# Mutating a minibinder against an HTH marR-type domain-containing protein

The target is an HTH marR-type domain-containing protein from Chloroflexota.

Target sequence: MQNNGRKLYFSLKSIFLHIDNQEKSLLAQYDLNIPRFYILMHVHEQPGVNYNELSDLMLCTRGNTTRVVRSMQKEGLLTRKVNNDDRRCYHLYLTDKGERIFTEVYIAYKQQIDRLLARFSEDELTSYTDICEHIEEVLTPIG

Starting minibinder: QSREDIIEDMIGILIYIIFPDDYDYYDYEPDSYEFDENTGTLYFTVNGTPYVYSNGKLTDLVKGTTYDLSEEDYYDLKDFIKELQ

Computed backbone of the complex, before any changes:
């Protein structure tokens, strides 16, 4: 009875690691890592996002978000802008360099996702999506 | 911006100075921290190692190592400390 539960647990971990390794390999070609890429994506999709909003999107702490954003600013990928009414409320925007890098890598990123999933039928994709949504709901501890 | 947000921003800057390499999904969360409002001193612990920051000086309290700050980091931290005091 518990054997199938452990098989599922380790399968999920294995699937994550496989996807994660492929993303790392792709992003390294653009001198990016996973946190930097997803920050580029979120700021591109939501220009002016603040640190708390970005931390929520990244599912990471504010301190970790600040560390990576600081690194990206020093490399010229992001800028901070201060709100005139709240000088401690920074809003994040991509630079021209950041936008150019994101646009280029995002094409390759989408192609990699499409290639990875191309071997599944539409019925399989529908079934797996429903299963994964249920698993995620069960594993998310919300009272 | 809450006091916790300010302290977390400070720690984020200081951890970048200590560990400048971005490693995927590795989060250098502090084990603990304490801010002394009277002296403007921030104490924090990362992976069991205690650090102290005060007035432009960041010190590893085990090894005695001090870290260089950029001018931007110095003034950002100075402004954060003023906000907390």
């Amino acid at each position: 009875m518990q054997n199938n539960g452990r098989k599922l647990y380790f399968s999920l971990k294995s699937i994550f690691l496989h996807i994660d390794n492929q993303e790392k390999s792709l992003l390294a070609q653009y001198d990016l890592n996973i946190p930097r890429f997803y920050i580029l994506m979120h700021v591109h999709e939501q220009p002016g996002v603040n640190y708390n909003e970005l931390s929520d999107l990244m599912l990471c702490t504010r301190g970790n978000t600040t560390r990576v954003v600081r690194s990206m600013q020093k490399e010229g990928l992001l800028t901070r802008k201060v709100n005139n009414d709240d000088r401690r409320c920074y809003h994040l925007y991509l630079t021209d360099k950041g936008e150019r890098i994101f646009t280029e890598v995002y094409i390759a990123y989408k192609q990699q996702i499409d290639r990875l999933l191309a071997r599944f039928s539409e019925d399989e994709l529908t079934s797996y999506t429903d299963i994964c949504e249920h698993i995620e709901e069960v594993l998310t501890p919300i009272g | 911006q809450s006091r916790e947000d300010i302290i977390e921003d400070m720690i984020g800057i200081l951890i970048y100075i200590i560990f400048p390499d971005d490693y995927d999904y590795y989060d250098y969360e502090p084990d603990s921290y304490e801010f002394d409002e009277n002296t403007g001193t921030l104490y924090f612990t990362v992976n069991g190692t205690p650090y102290v920051y005060s007035n432009g000086k960041l010190t590893d309290l085990v090894k005695g190592t001090t870290y260089d700050l950029s001018e931007e980091d110095y003034y950002d931290l100075k402004d954060f400390i003023k906000e907390l005091q």

Every structure and binding effect here comes from a prediction model, not a laboratory measurement.

## D22→G and E29→F

The predicted effect of D22→G with E29→F on binding is detrimental. In the starting binder, our first parent, loop residue D22 forms a salt bridge with target R36 and hydrogen bonds with target N33 and S71, while loop residue E29 hydrogen-bonds to target T61. The candidate loses both carboxylates and cannot be placed reliably on the target. Either mutation could be responsible, and neither is kept.

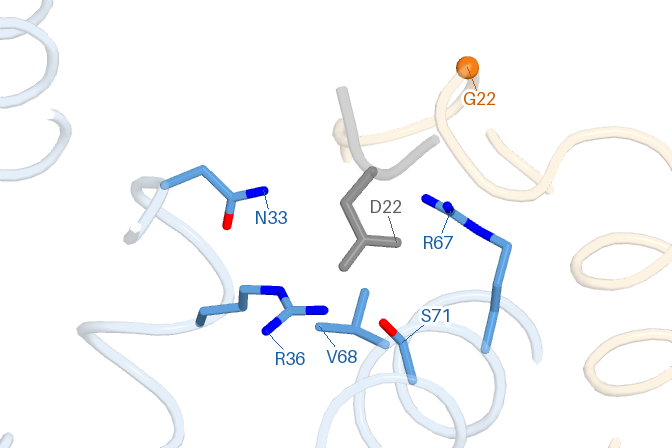
D22→G laid onto the parent's pose, with the old side chain gray, the new residue orange and target N33, R36, R67, V68 and S71 blue. Here and below, any dashes link polar atoms that lie close in one sampled model; the text goes by what most predictions agree on, which may be fewer bonds.

## E29→D

The thing to know about E29→D is that it leaves the predicted interaction about the same. The shorter acid keeps the loop's hydrogen bond to target T61 and also rests against that residue, with no evident gain. The parent keeps E29.

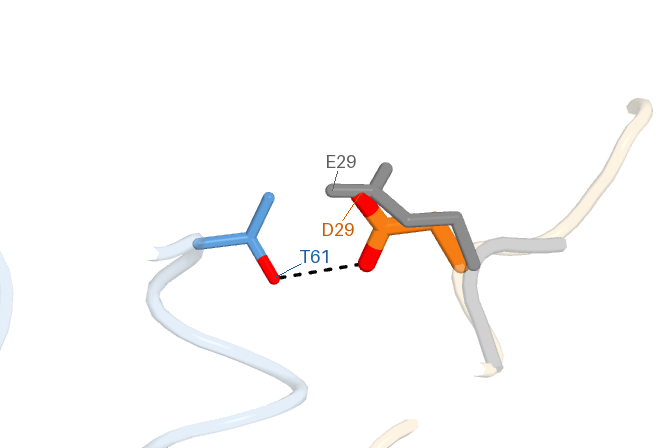
E29→D beside target T61.

## S70→D

Computed for S70→D: tighter binding to the target. The binder's loop serine only grazes target K74, whereas aspartate forms a salt bridge with it. Binder E72 also gains a bridge to that lysine, and binder E8 a hydrogen bond to the backbone of target G63, though binder D22 lets go of target R36 and S71. Extra negative charge around the lysine plausibly outweighs those losses. This candidate becomes the parent.

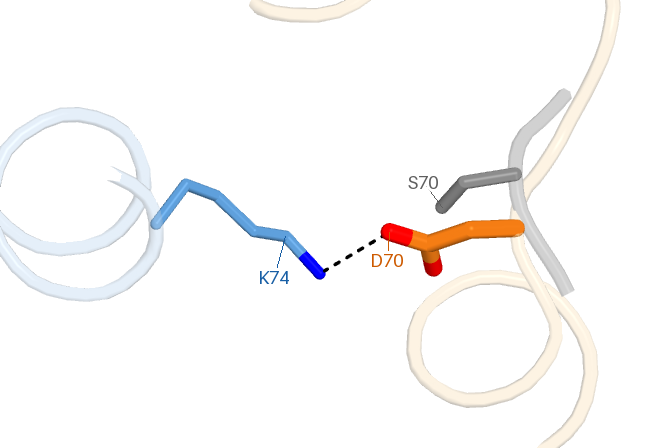
S70→D beside target K74.

## D5→E

Bottom line on D5→E: poorer predicted binding. In the binder's first helix, D5 lies against target R62. Glutamate keeps that contact and adds a hydrogen bond to target N52, while binder E83 picks up a salt bridge with target R88. However, binder E8 loses its bond to the backbone of target G63, so the longer side chain may disturb how the helix sits. D5 stays.

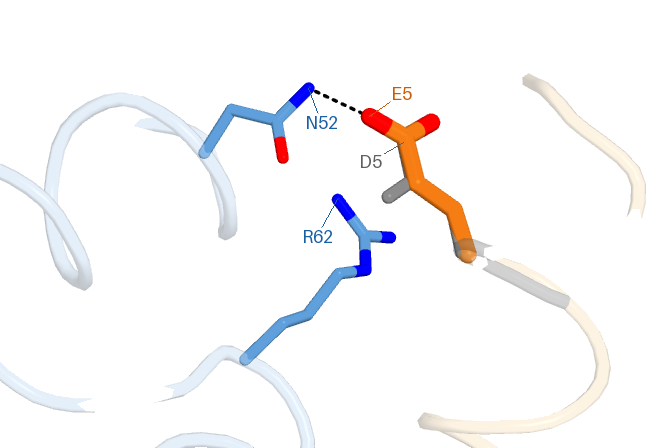
D5→E with target N52 and R62.

## E8→Q and Y28→M

The modelled effect of E8→Q with Y28→M is favorable. In the first helix, E8 hydrogen-bonds to the backbone of target R62 and G63; neutral glutamine keeps the G63 bond and nestles against both. In the loop, Y28 only brushes target R67, while flexible methionine settles against it and makes a backbone hydrogen bond to target N64. Binder Y25 loses contact with target P35.

A closer fit at either mutated site could explain the gain, so neither gets sole credit. Both pass into the new parent.

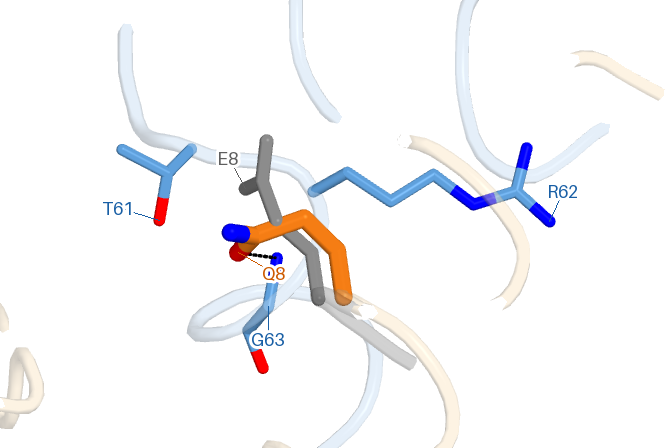
E8→Q with target T61, R62 and G63.

## D27→N

The thing to know about D27→N is that it is expected to strengthen the interaction. The loop aspartate has only glancing contact with target N64 and R67, and asparagine has no consistent partner. Elsewhere, binder Y23 meets target N33 and binder Q1 leaves target R88. These contacts do not clearly explain the improvement, but N27 is carried forward.

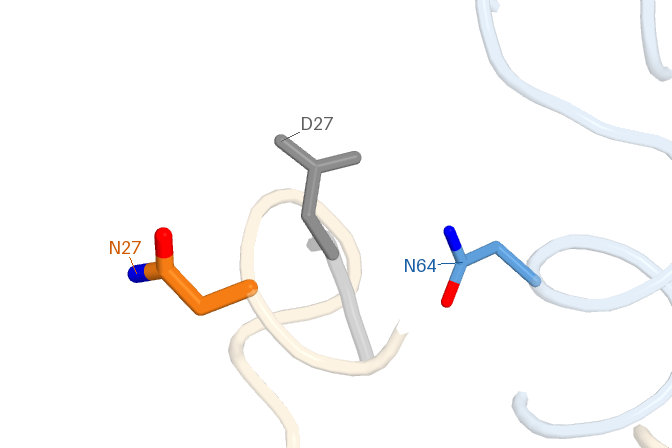
D27→N near target N64.

## E83→N

Computed for E83→N: essentially unaltered binding. Neither the parent's glutamate nor the new asparagine engages the target consistently from this spot in the second helix, which probably makes the charge dispensable. The parent stays as it is.

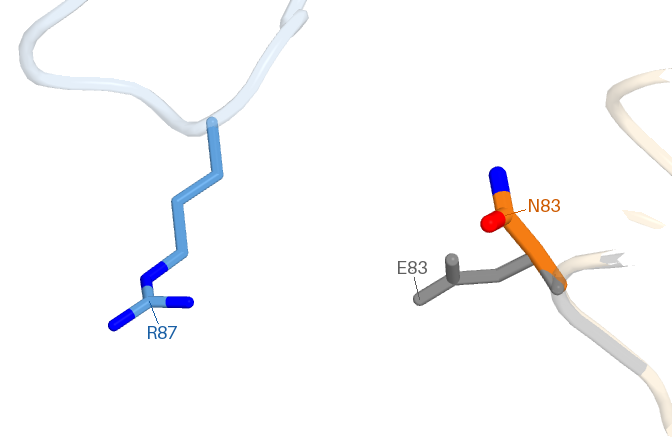
E83→N near target R87.

## Y16→D

Bottom line on Y16→D: much poorer predicted binding. From the first helix, the tyrosine spreads across target R67, R70, S71 and K74, while aspartate reaches only R67. The hydrogen bond from binder E29 to target T61 and the salt bridge from binder E72 to target K74 also disappear.

An acid might seem suited to so basic a patch, but arginine and lysine have long carbon stems that an aromatic ring can cover. That coverage appears to matter more here, and Y16 stays.

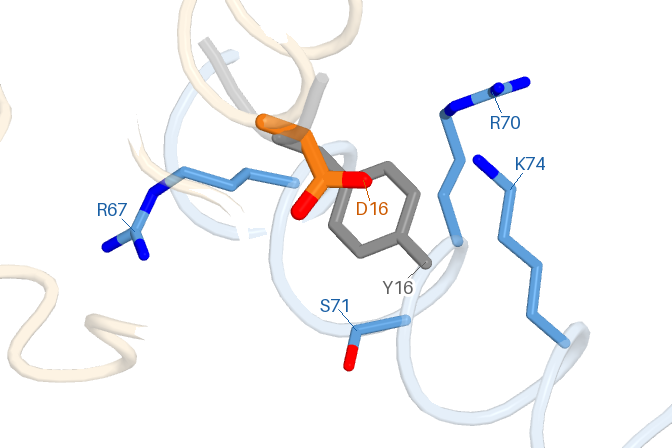
Y16→D with target R67, R70, S71 and K74.

## G12→E

The predicted effect of G12→E is strongly detrimental. The glycine sits in the first helix, just within reach of target G63, T66 and R67. With glutamate there, no dependable binding arrangement emerges. Glycine probably lets the binder helix approach the target helix closely, leaving no room for a long side chain. The parent keeps G12.

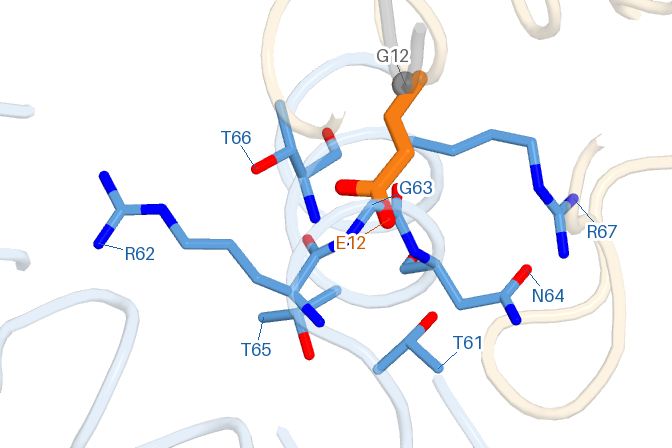
G12→E laid onto the parent's pose, with target residues T61 through R67.

## I13→A

The thing to know about I13→A is that it greatly weakens the modelled interaction. Both residues contact target R70 from the first helix, but with alanine, nearby binder Y16 loses its own contact with that arginine. Isoleucine's branched bulk may both cover the arginine and support the tyrosine. The mutation is dropped.

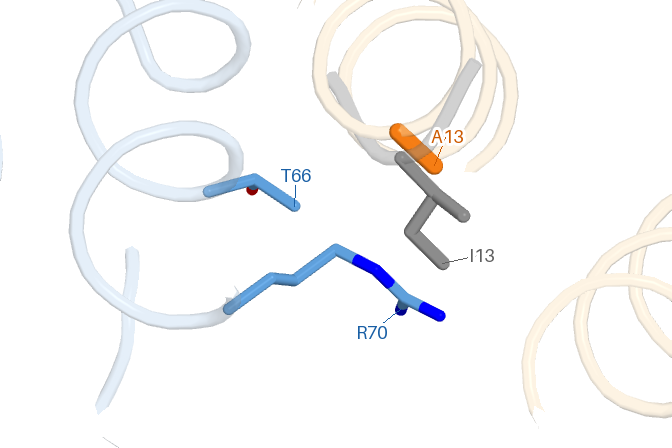
I13→A with target T66 and R70.

## E29→L

Computed for E29→L: far weaker binding. In the current parent, this loop glutamate hydrogen-bonds to target T61 and N64 and rests against T61. Leucine's side chain cannot hydrogen-bond and only skims both, which likely explains the loss. New contacts from binder Q1 and I6 to target R88 do not make up for it, and the parent is unchanged.

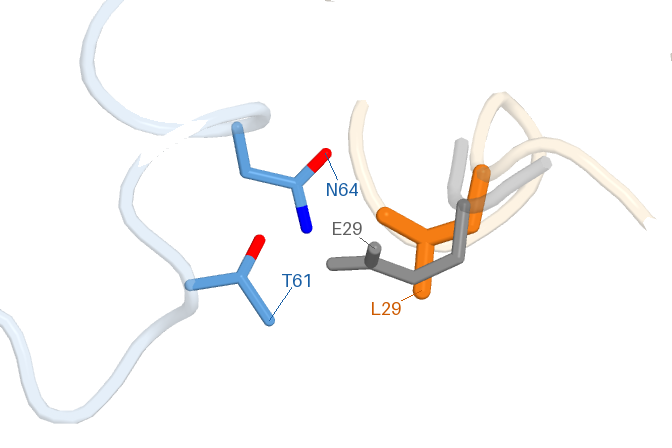
E29→L with target T61 and N64.

## E29→D on the current parent

Bottom line on E29→D this time: improved predicted binding. Aspartate preserves the hydrogen bonds to target T61 and N64 and the fit against T61, so the contacts alone do not explain the gain.

The same mutation made little difference before S70→D, E8→Q, Y28→M and D27→N were in place. Perhaps a shorter, less flexible acid pays off only with its new loop neighbors. D29 joins the parent.

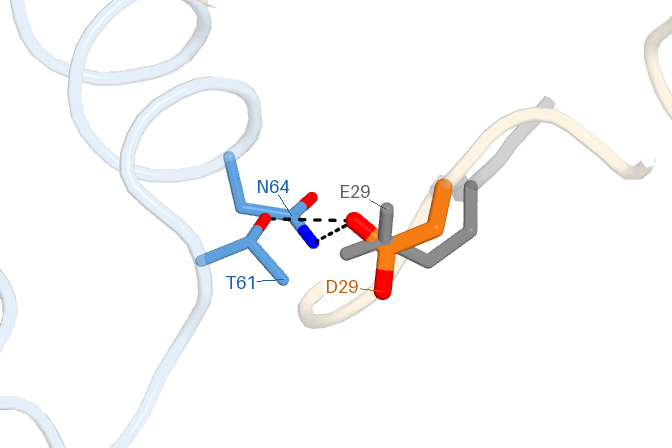
E29→D with target T61 and N64.

## Y23→D

The computed effect of Y23→D is roughly neutral. The loop tyrosine hardly reaches target N33, whereas aspartate hydrogen-bonds to it, forms a salt bridge with target R36 and touches target V68. Binder Y25 and N27 gain contacts too. The cost of pulling polar groups out of water may cancel the benefit of the new bonds. The parent keeps Y23.

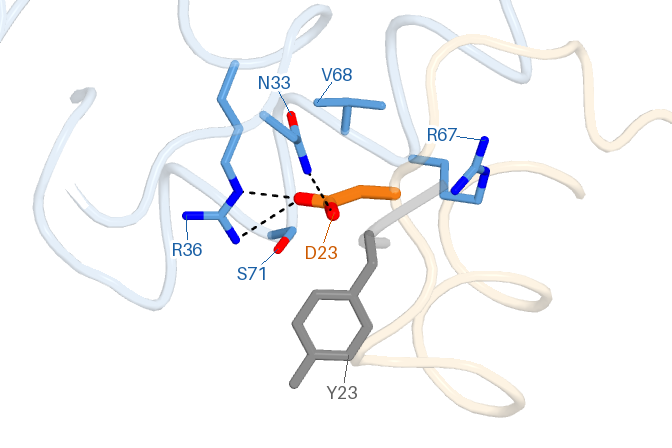
Y23→D, with the parent laid onto the new pose, near target N33, R36, R67, V68 and S71.

## D9→L and D22→E

The thing to know about D9→L with D22→E is that the pair sharply weakens the predicted interaction. In the parent's first helix, D9 forms a salt bridge with target R62 and a hydrogen bond with target T66, while loop residue D22 now only grazes target R67. The candidate has no trustworthy placement on the target.

Losing D9 is the likelier cause, since leucine can make neither bond, but the two mutations are not tested separately. Both are discarded.

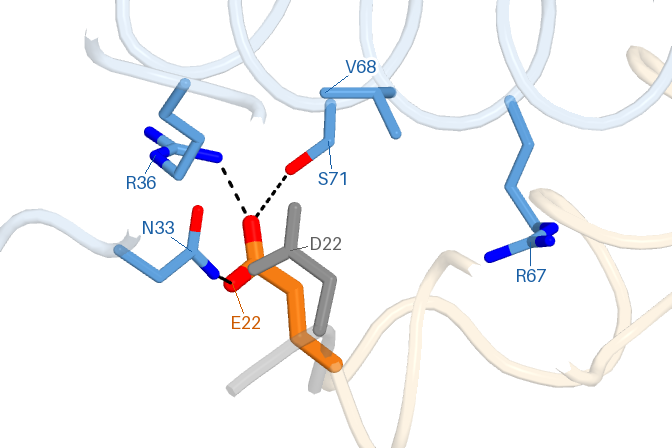
D22→E with target N33, R36, R67, V68 and S71.

## F80→L

Computed for F80→L: about the same binding. Neither hydrophobic residue makes lasting contact with the target from this second-helix position. Elsewhere, binder E72 moves against target R70 and binder D9 sits less snugly on target T66, with no clear net effect. F80 stays.

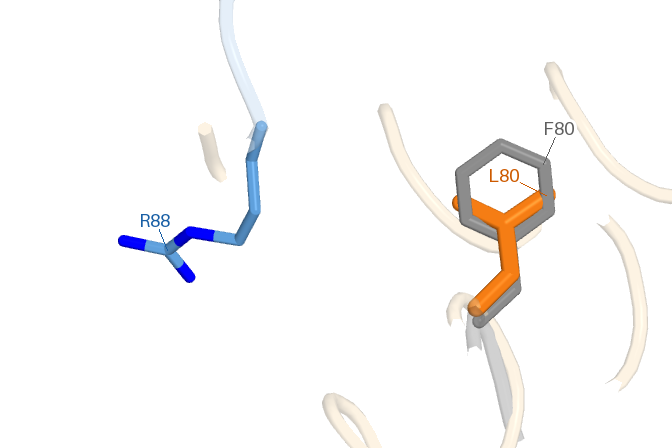
F80→L near target R88.

## I81→V

Bottom line on I81→V: predicted binding is essentially unaffected. The mutation trims one carbon from a second-helix side chain, and neither version holds a contact with the target, so the interface probably has little to respond to. The parent is retained.

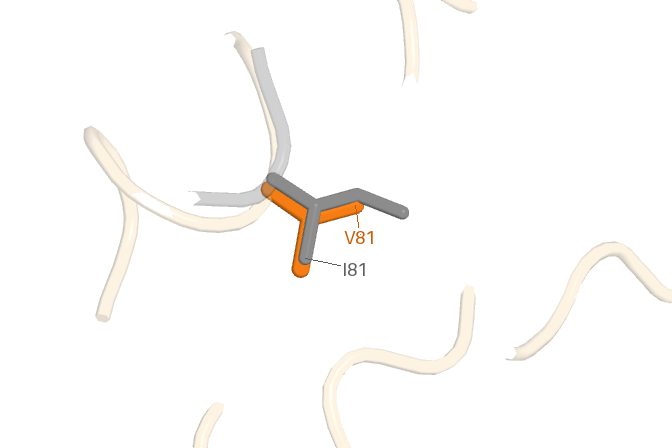
I81→V, with no target residue close enough to be drawn.

## The final design

The best design carries E8→Q, D27→N, Y28→M, E29→D and S70→D. It is predicted to bind far better than the starting minibinder, and its interface is modelled with confidence.

Final sequence: QSREDIIQDMIGILIYIIFPDDYDYYNMDPDSYEFDENTGTLYFTVNGTPYVYSNGKLTDLVKGTTYDLDEEDYYDLKDFIKELQ

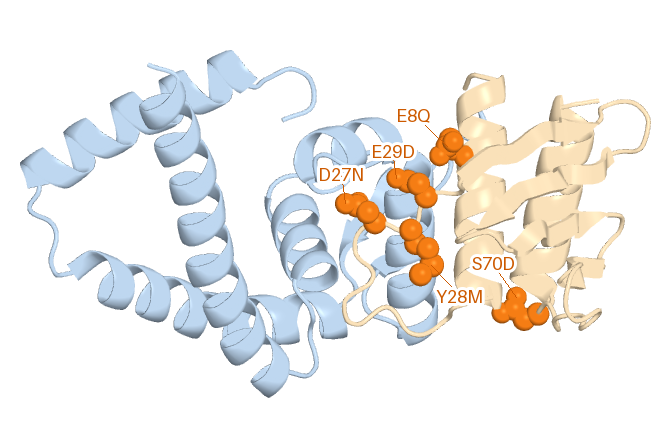
The whole final complex, with the target pale blue, the binder pale orange and side chains that differ from the start as orange spheres.

## What this target wants from a binder

The predictions favor a close-fitting first helix with acids at one end and larger nonpolar surfaces at the other. Binder D5 and D9 pair with target R62 and hydrogen-bond to target N52 and T66, respectively, while binder Q8 meets the backbone of target G63. Further along, the binder does best with tiny G12, branched I13 against target R70, and aromatic Y16 across target R67, R70, S71 and K74.

In the binder's loop, the favored combination is neutral N27, M28 against target R67, and a short acid, D29, bonded to target T61 and N64. In and just before the second helix, the predictions favor negative charge: binder D70, E72, D73 and D76 engage the basic patch of target R70, K74 and R80. Binder positions 23, 80, 81 and 83 tolerate the substitutions tried.

The largest predicted penalties from single mutations argue against crowding binder position 12, shrinking I13, trading Y16 for a small acid or making position 29 hydrophobic. Lengthening D5 is also disfavored, and removing the acid at position 9 looks risky, though that evidence comes from a double mutation. Even on this basic surface, the predictions favor an acid only where its size and reach fit.